# A nanobody against V-type ATP synthase subunit F

The target is V-type ATP synthase subunit F from Chloroflexota.

Target sequence: MLKDDTTMRMYVIGNEDAVLGFSLVGVDGRAVRNASDLSATLDACLNDETVGLLLITADVSPWARERIDELKVTSTSPLVVEIPGENTGTRYDSLTDFVQRAMGIQLGGE

Starting nanobody, numbered sequentially rather than by an antibody scheme: QVQLVESGGGMVQPGGSLRLSCAASGFTIRRSIMSWVRRAPGKGPEWVSTIIVIVGFISYAESVEGRFTISRDNAKNTLYLQMNSLKPEDTALYYCAKLKNFDLLRGKVYWGQGTQVTVSS

Co-folded model of the target and the binder:
């Protein structure tokens, strides 16, 4: 049973380059190549109580579009976040850049 | 109902310090993506810092890195921004923000009313 202040881990689901990039900075992940891989990996991650943040690259998320869209709205353990999949090093620096761009869109949009 | 109430702003001299607070209700900050955003006079909003509490992810805008520290007290459901080495360009209305959903590309945010920080001689 996790305590309220216990830090949980990140996990990435995506293409091979993204998973490799995150692994270099200590973030576990699994590369998926089709809808079946994605579905099985999602099931495993959602049953893993140690995962607090699940990152899914946008190039693979279409393979489970409806499910992932629901998770992004409803899941709080893990938090489910869709990130870019192409041409990134997929490190903490890359996540920082993504957050900065996303906040710029939120602040400028609508 | 989600509510965010910022406090702790004020007037300080350059080089001074302030600690802003954001009291949150209607949700738990531990399971949220929380940010500080500021709006200077005559300018659009500027992102300052983000925390994803559950995994310990913290990020800062380059303009404040090394001077500002985001933190939280989960028991009080309160987010903080410690601001040191304040400069006149830090003068702004500071807002606490919560992402409504976890789609950073299309999501909307809840805002507080803001707390004014003025850095001047």
């Amino acid at each position: 049973m996790l305590k309220d202040d216990t830090t949980m881990r990140m996990y990435v689901i995506g293409n091979e380059d993204a998973v490799l990039g995150f692994s270099l900075v200590g973030v576990d992940g699994r590369a998926v190549r089709n809808a079946s891989d994605l579905s099985a990996t999602l099931d495993a991650c959602l049953n893993d109580e140690t995962v607090g943040l699940l990152l899914i690259t946008a190039d693979v998320s279409p393979w489970a579009r409806e499910r992932i869209d629901e998770l992004k709205v409803t899941s709080t353990s893990p938090l489910v976040v869709e990130i870019p999949g192409e041409n990134t090093g997929t490190r903490y620096d890359s996540l920082t850049d993504f957050v900065q761009r996303a906040m710029g869109i939120q602040l400028g949009g609508e | 109902q989600v509510q965010l109430v910022e406090s702790g702003g004020g007037m300080v001299q350059p080089g001074g310090s302030l600690r802003l607070s954001c009291a949150a209700s209607g949700f738990t900050i531990r399971r949220s993506i929380m940010s500080w955003v500021r709006r200077a006079p005559g300018k659009g909003p500027e992102w300052v810092s983000t925390i994803i509490v559950i995994v310990g992810f913290i990020s800062y805008a380059e303009s404040v890195e090394g001077r500002f520290t985001i933190s939280r007290d989960n028991a009080k459901n309160t987010l903080y921004l410690q601001m040191n080495s304040l400069k006149p360009e830090d003068t702004a209305l500071y807002y606490c923000a919560k992402l409504k959903n976890f789609d950073l590309l299309r999501g909307k945010v809840y805002w507080g009313q803001g707390t004014q920080v003025t850095v001047s001689s």

All structures and outcomes described here are computed predictions, and none has been checked by experiment.

## The CDR loops and the target's strands

The first trial makes the substitution I33N in CDR1, and predicted affinity falls. The binder's Ile33 lies at the fringe of target Leu79 and Val81, two hydrophobic strand residues, while the asparagine variant cannot be placed reliably on the target. A polar amide is probably a poor neighbour for side chains that offer it no hydrogen bonds. The starting design remains the current lead.

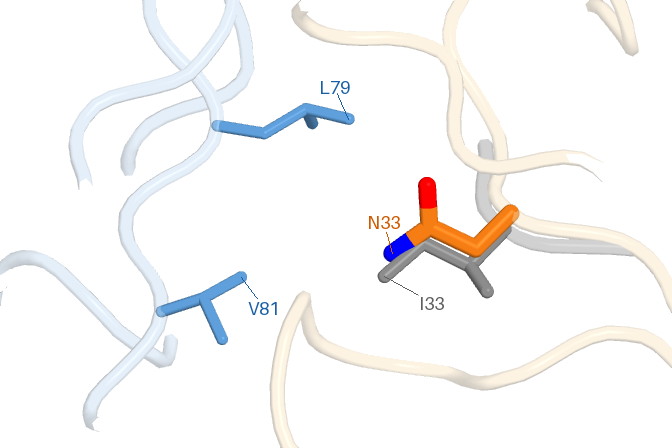
I33N, laid onto the earlier pose, with the old side chain in gray, the new one in orange and target Leu79 and Val81 in blue. Each close-up shows one of several predicted models, with close polar atoms joined by dashes; the text follows the consensus of the predictions, so the two can differ.

With L104V in CDR3, predicted affinity is essentially unchanged. Leucine rests against target Val81, Phe98 and Ala102, of which the shorter valine reaches only Ala102, and some contacts made by binder Arg30 and Gly107 also disappear. A smaller hydrophobic side chain seems adequate here, but the substitution is not kept.

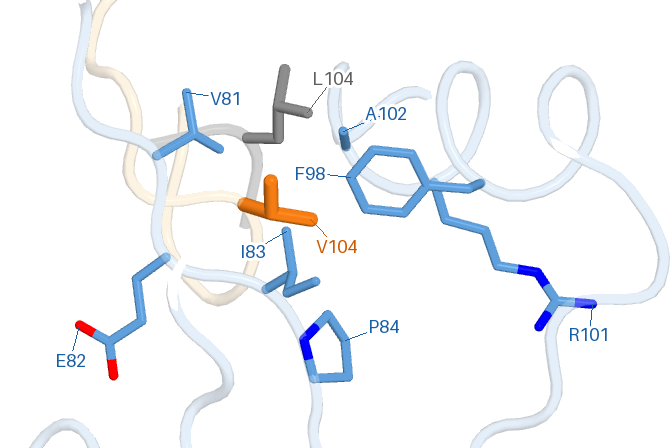
L104V among target residues including Val81, Phe98 and Ala102.

R30K in CDR1 also leaves predicted affinity about level. Arginine donates hydrogen bonds to the backbone of target Lys3, Asp4 and Thr6, whereas lysine forms a salt bridge with Asp4. Binder Arg31 and Gly107 lose hydrogen bonds as well. One polar arrangement at the target's N-terminus appears to serve about as well as the other, and Arg30 stays.

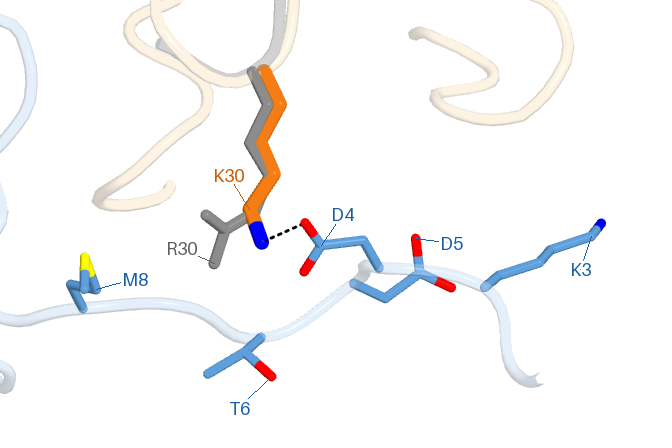
R30K beside target Lys3, Asp4, Asp5, Thr6 and Met8.

Predicted affinity falls with I54R in CDR2. The binder's Ile54 pairs its backbone with that of target Met8 and settles its side chain against Met8, Gly52 and Leu79. With arginine, no dependable binding arrangement emerges. A long, charged side chain is likely to be costly on this largely nonpolar patch, and the substitution is dropped.

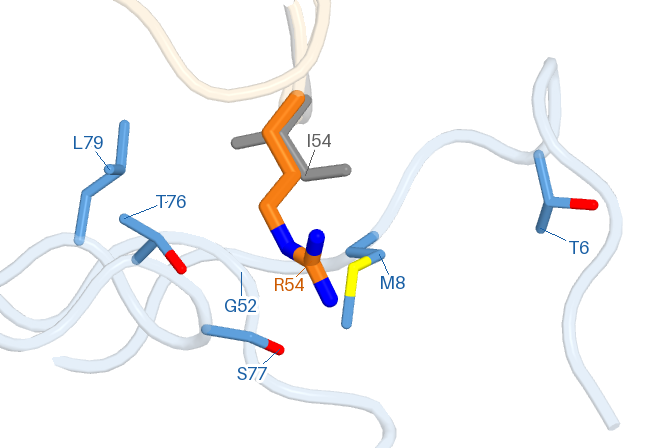
I54R, superimposed on the earlier pose, near target Met8, Gly52 and Leu79.

## Along the target's C-terminal helix

F57W, further along CDR2, raises predicted affinity. Phenylalanine contacts target Met10, Leu95 and Val99. Tryptophan keeps Leu95 and Val99, gives up Met10, and extends to Tyr92 and Thr96. Its broader ring plausibly covers more of the helix surface, enough to outweigh the hydrogen bonds to target backbone that binder Arg30 and Arg31 lose. This variant becomes the current lead.

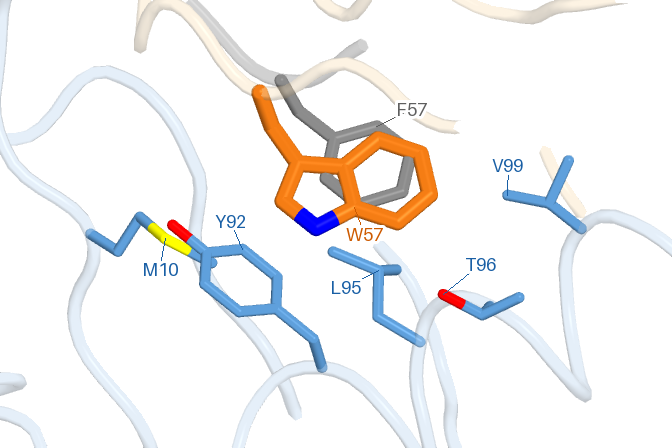
F57W with target Met10, Tyr92, Leu95, Thr96 and Val99.

The CDR3 substitution G107A makes no appreciable difference to predicted affinity. In the current lead, glycine only grazes target Gln106, and alanine merely brushes Ala102 and Gln106. Elsewhere, binder Trp47 and Ser59 gain contact with target Thr96, while binder Asn74 loses a hydrogen bond to the backbone of target Asp4. The added methyl group seems to bury too little surface to matter, and glycine is retained.

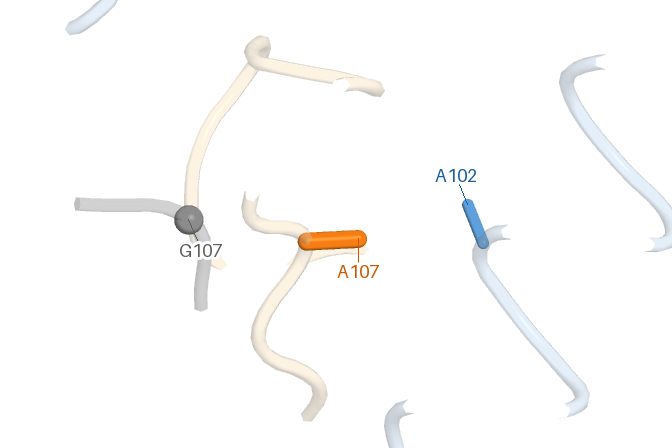
G107A near target Ala102, with the earlier binder laid onto the new pose.

When S59Y is introduced in CDR2, predicted affinity falls. Serine makes only glancing contact with target Thr96, whereas tyrosine lies against it. Binder Arg31 and Leu104 also gain contacts, although Asn74 loses its hydrogen bond. These changes do not readily explain the decline, and they show that added contact need not improve a design. Ser59 stays.

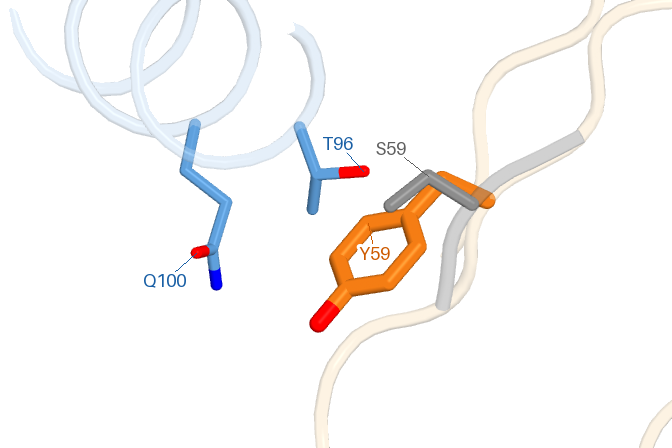
S59Y beside target Thr96 and Gln100.

## CDR3 between strand and helix

F102G removes an aromatic side chain from CDR3, and predicted affinity rises. In the current lead, the binder's Phe102 lies against target Val81, Phe98, Val99 and Ala102. Glycine only skims target Lys72, Val80 and Val81, while binder Ser59 gains contact with target Thr96. Losing so much hydrophobic contact would ordinarily be a penalty, so the contacts alone do not account for the gain. One possibility is that the ring crowds the loop, which settles more comfortably with a small, flexible residue. Gly102 joins Trp57 in the current lead.

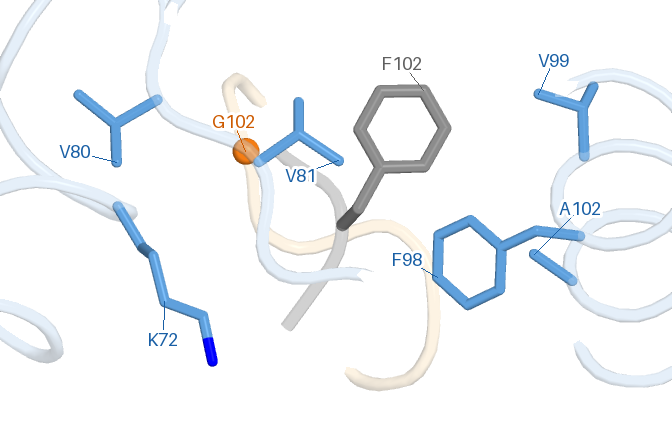
F102G with target Lys72, Val80, Val81, Phe98, Val99 and Ala102.

Predicted affinity falls sharply with L104D. The binder's Leu104 now touches target Phe98 and makes a backbone hydrogen bond to Gln106, but the aspartate variant yields no trustworthy pose. Since valine was tolerated earlier, the position probably depends more on nonpolar character than on exact size. A carboxylate beside Phe98 would have to shed water with little compensation. Leucine is kept.

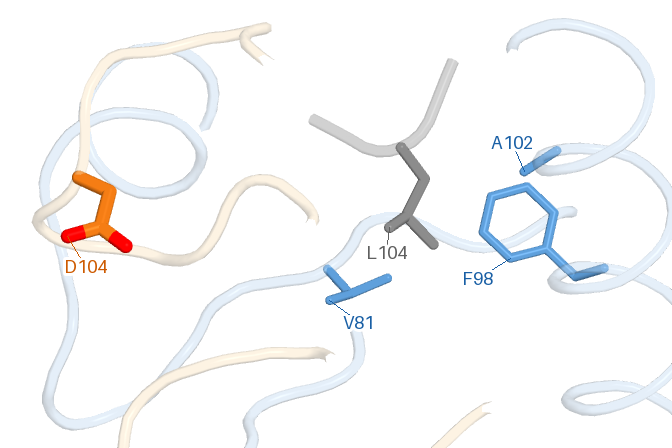
L104D, overlaid on the earlier pose, near target Val81, Phe98 and Ala102.

N101K, in the same loop, brings another steep fall in predicted affinity. Asparagine sits against target Leu79, and with lysine the placement of the binder becomes uncertain. The longer, positive side chain may be unwelcome both beside that leucine and near target Lys72, which carries the same charge. The current lead keeps Asn101.

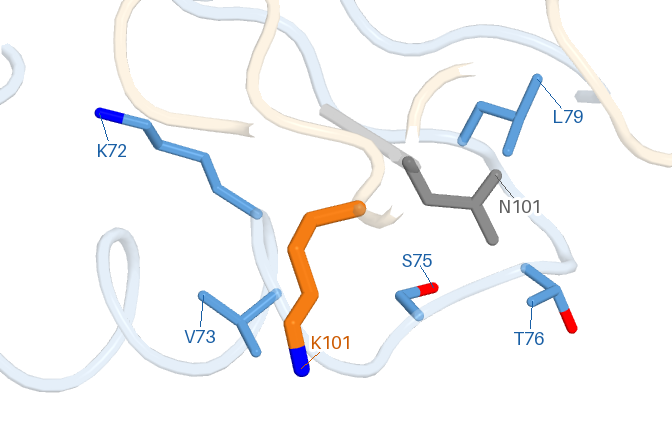
N101K among target Lys72, Val73, Ser75, Thr76 and Leu79.

The next trial makes G102E, and predicted affinity falls a long way. Where glycine lightly meets target Lys72, Val80 and Val81, glutamate finds no lasting partner. The pose shifts, and binder Leu105 loses its contact with target Phe98. Glycine has now outperformed both an aromatic and an acidic residue, which suggests a need for minimal bulk or for backbone freedom, and it stays.

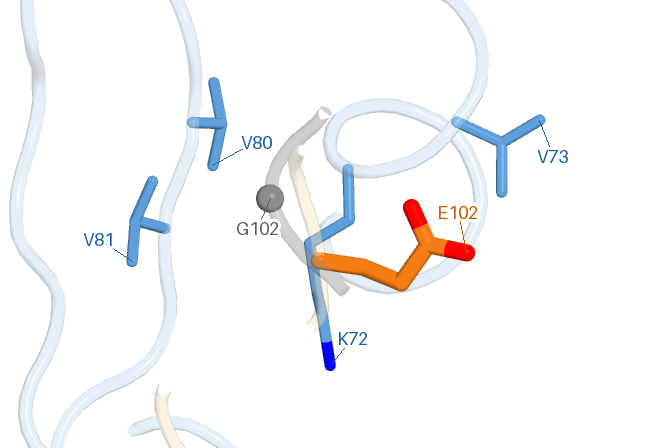
G102E near target Lys72, Val73, Val80 and Val81.

## CDR1 beside target Thr76 and Leu79

I33L lowers predicted affinity. The light contact of isoleucine with target Leu79 and Val81 gives way to no persistent contact at all. Leucine is similarly hydrophobic, so polarity cannot explain both this result and the earlier one with asparagine. Both replacements lack isoleucine's branch at the beta carbon, which may help to shape the binder's surface here. Ile33 is retained.

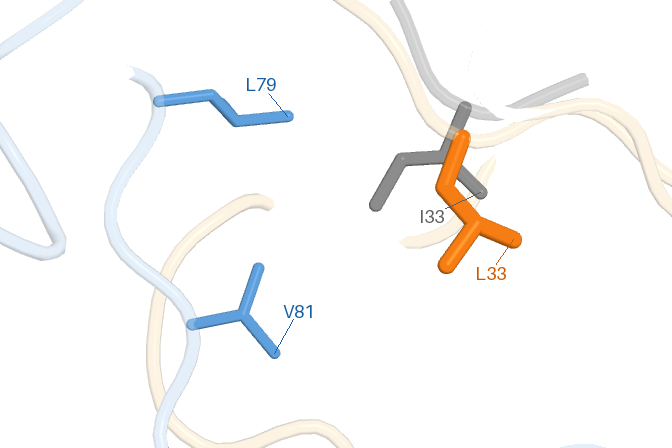
I33L beside target Leu79 and Val81.

With R31G, predicted affinity again falls. Arginine lies along target Thr76 and forms a hydrogen bond with Ser77, while glycine comes only just within reach of Thr76 and Leu79. The likely cost is the loss of a side chain that offers this target loop both a contact surface and a hydrogen-bond donor. The substitution is set aside.

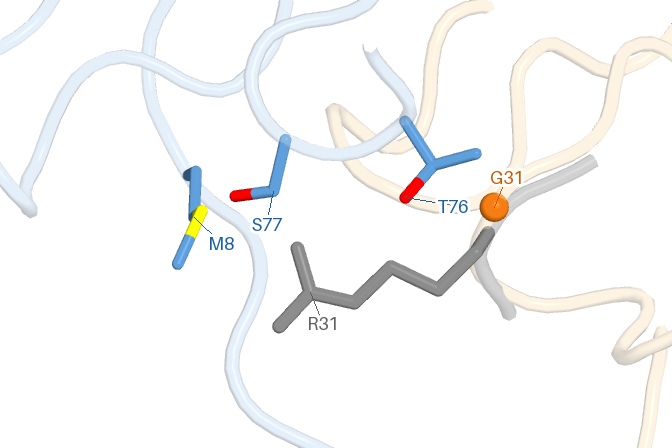
R31G with target Met8, Thr76 and Ser77.

## CDR3 position 105 and its surroundings

Predicted affinity falls on making L105F. Leucine contacts target Phe98 and Ala102 and makes a backbone hydrogen bond to Gln106. Phenylalanine preserves all of this and also reaches target Ile105, so no lost contact explains the result. The larger ring may impose strain on the loop, and it is not carried forward.

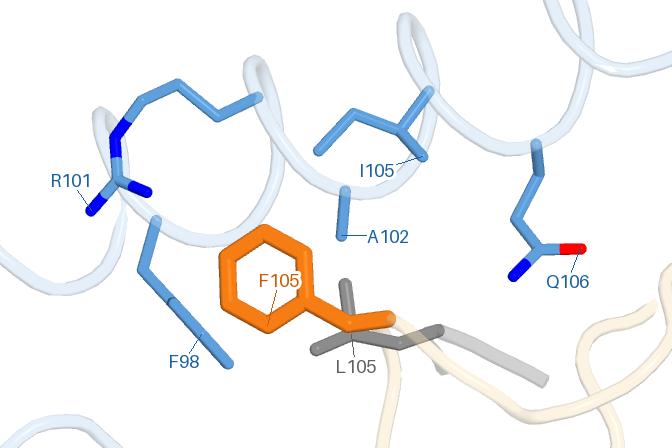
L105F among target Phe98, Arg101, Ala102, Ile105 and Gln106.

Predicted affinity rises markedly on making L105V. Valine leaves the helix contacts of leucine and lies instead against target Glu82, Ile83 and Pro84, at the end of a strand. The neighbouring binder residue, Leu104, now pairs its backbone with that of Glu82, and framework Trp47 gains contact with target Val99.

Beta-branched residues favor extended backbones, so valine may help CDR3 line up along the strand in a way that leucine and phenylalanine do not. The benefit apparently outweighs two drawbacks: binder Asp103 approaches the like charge of target Glu82, and binder Trp57 loses touch with target Tyr92. The current lead now carries Val105.

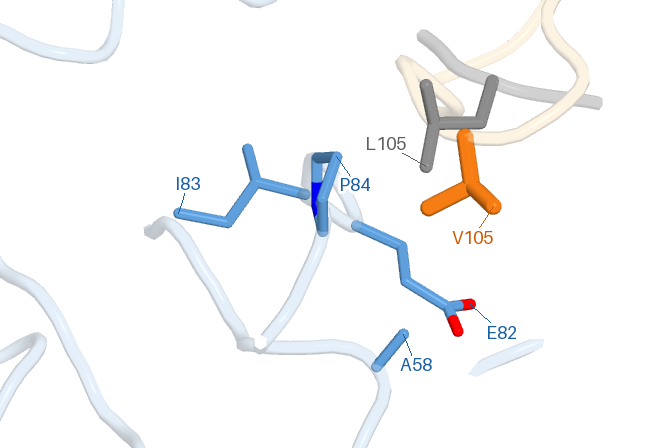
L105V with target Ala58, Glu82, Ile83 and Pro84, the earlier binder laid onto the new pose.

## Polar contacts around the interface

K108I in CDR3 leaves predicted affinity much as it was. Lysine forms a salt bridge with Glu110, the target's last residue, whereas isoleucine only brushes target Gln106. The close approach of binder Asp103 to target Glu82 also disappears. That relief may offset the lost salt bridge, or an ion pair at a chain end may simply be worth little. Lys108 stays.

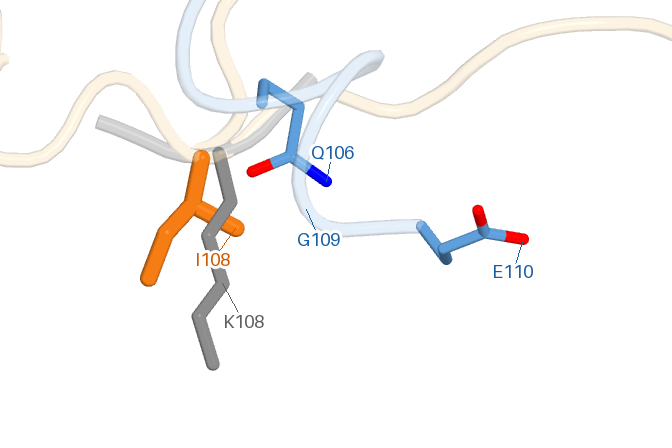
K108I near target Gln106, Gly109 and Glu110.

After R30S in CDR1, predicted affinity holds steady. Arginine touches target Asp4 and bonds to the backbone of Asp4 and Thr6, while serine makes no sustained contact. Meanwhile, binder Ile54 gains contact with target Ser77 and Leu79. Together with the neutral lysine trial, this suggests that arginine's hold on the target's N-terminus is dispensable. The current lead is unchanged.

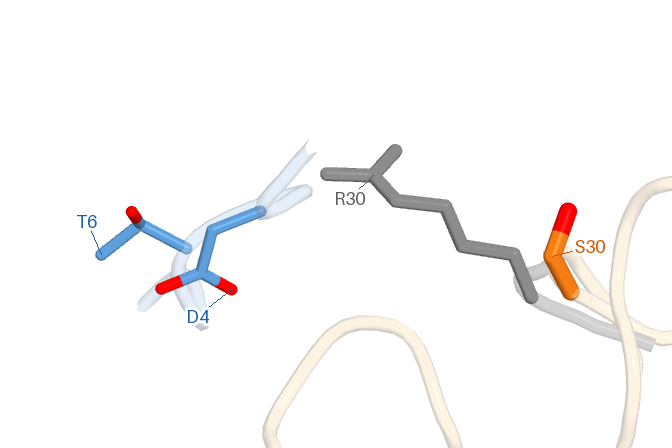
R30S beside target Asp4 and Thr6.

S59I in CDR2 causes a large fall in predicted affinity. Serine by now both touches target Thr96 and forms a hydrogen bond with it. Isoleucine keeps the contact but has no hydroxyl for the bond, and binder Trp47 loses contact with target Val99. Tyrosine was also unfavorable here, before that hydrogen bond appeared, so excess bulk is a plausible common cause, with the lost bond perhaps adding to the cost. Serine is retained.

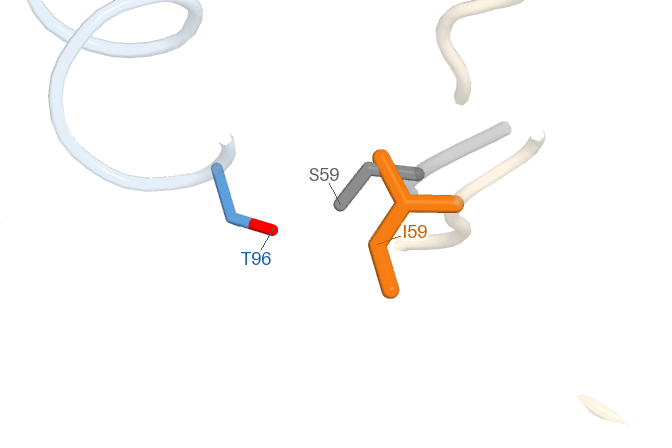
S59I beside target Thr96.

## The interface as a whole

The best design carries F57W, F102G and L105V. Its predicted affinity is far above that of the starting nanobody, and its interface is modelled with confidence.

Final sequence: QVQLVESGGGMVQPGGSLRLSCAASGFTIRRSIMSWVRRAPGKGPEWVSTIIVIVGWISYAESVEGRFTISRDNAKNTLYLQMNSLKPEDTALYYCAKLKNGDLVRGKVYWGQGTQVTVSS

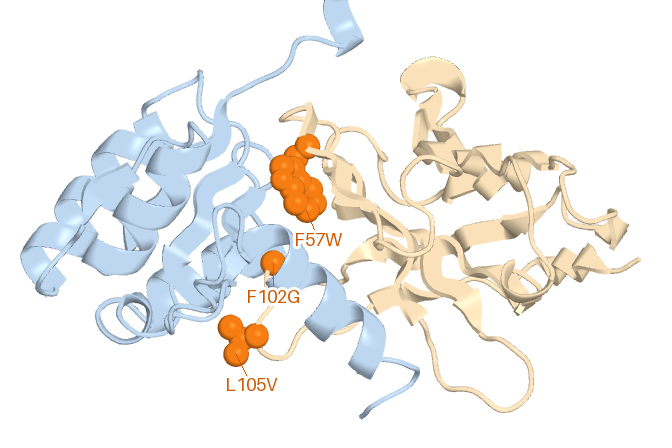
The whole final complex, with the target in pale blue, the binder in pale orange and the side chains that differ from the start as orange spheres.

The predictions favor a binder that covers the target's hydrophobic strand and helix surfaces while pairing with its exposed backbone. In CDR2, this means nonpolar Ile54 against target Met8, a broad aromatic ring at position 57 over target Leu95, Thr96 and Val99, and a small hydroxyl side chain at 59 beside Thr96. Binder Val55 and framework Val37, Trp47 and Trp111 extend the modelled hydrophobic surface, although no trial tests them. In CDR1, isoleucine is preferred at 33, and arginine is preferred to glycine at 31.

In CDR3, the favored combination is asparagine at 101, glycine at 102, a hydrophobic residue at 104 and compact valine at 105. In that arrangement, the backbone of Gly102 bonds to those of target Lys72 and Glu82, and Leu104 nestles among target Val81, Ile83, Phe98 and Val99. Binder positions 30, 107 and 108, which face the ends of the target chain, tolerate the replacements tried.

The predictions argue against putting charge at binder positions 54, 101, 102 and 104, and against enlarging the side chains at 59 and 105. On this target, they reward the fit of a side chain to its site and its loop more consistently than the amount of contact it makes.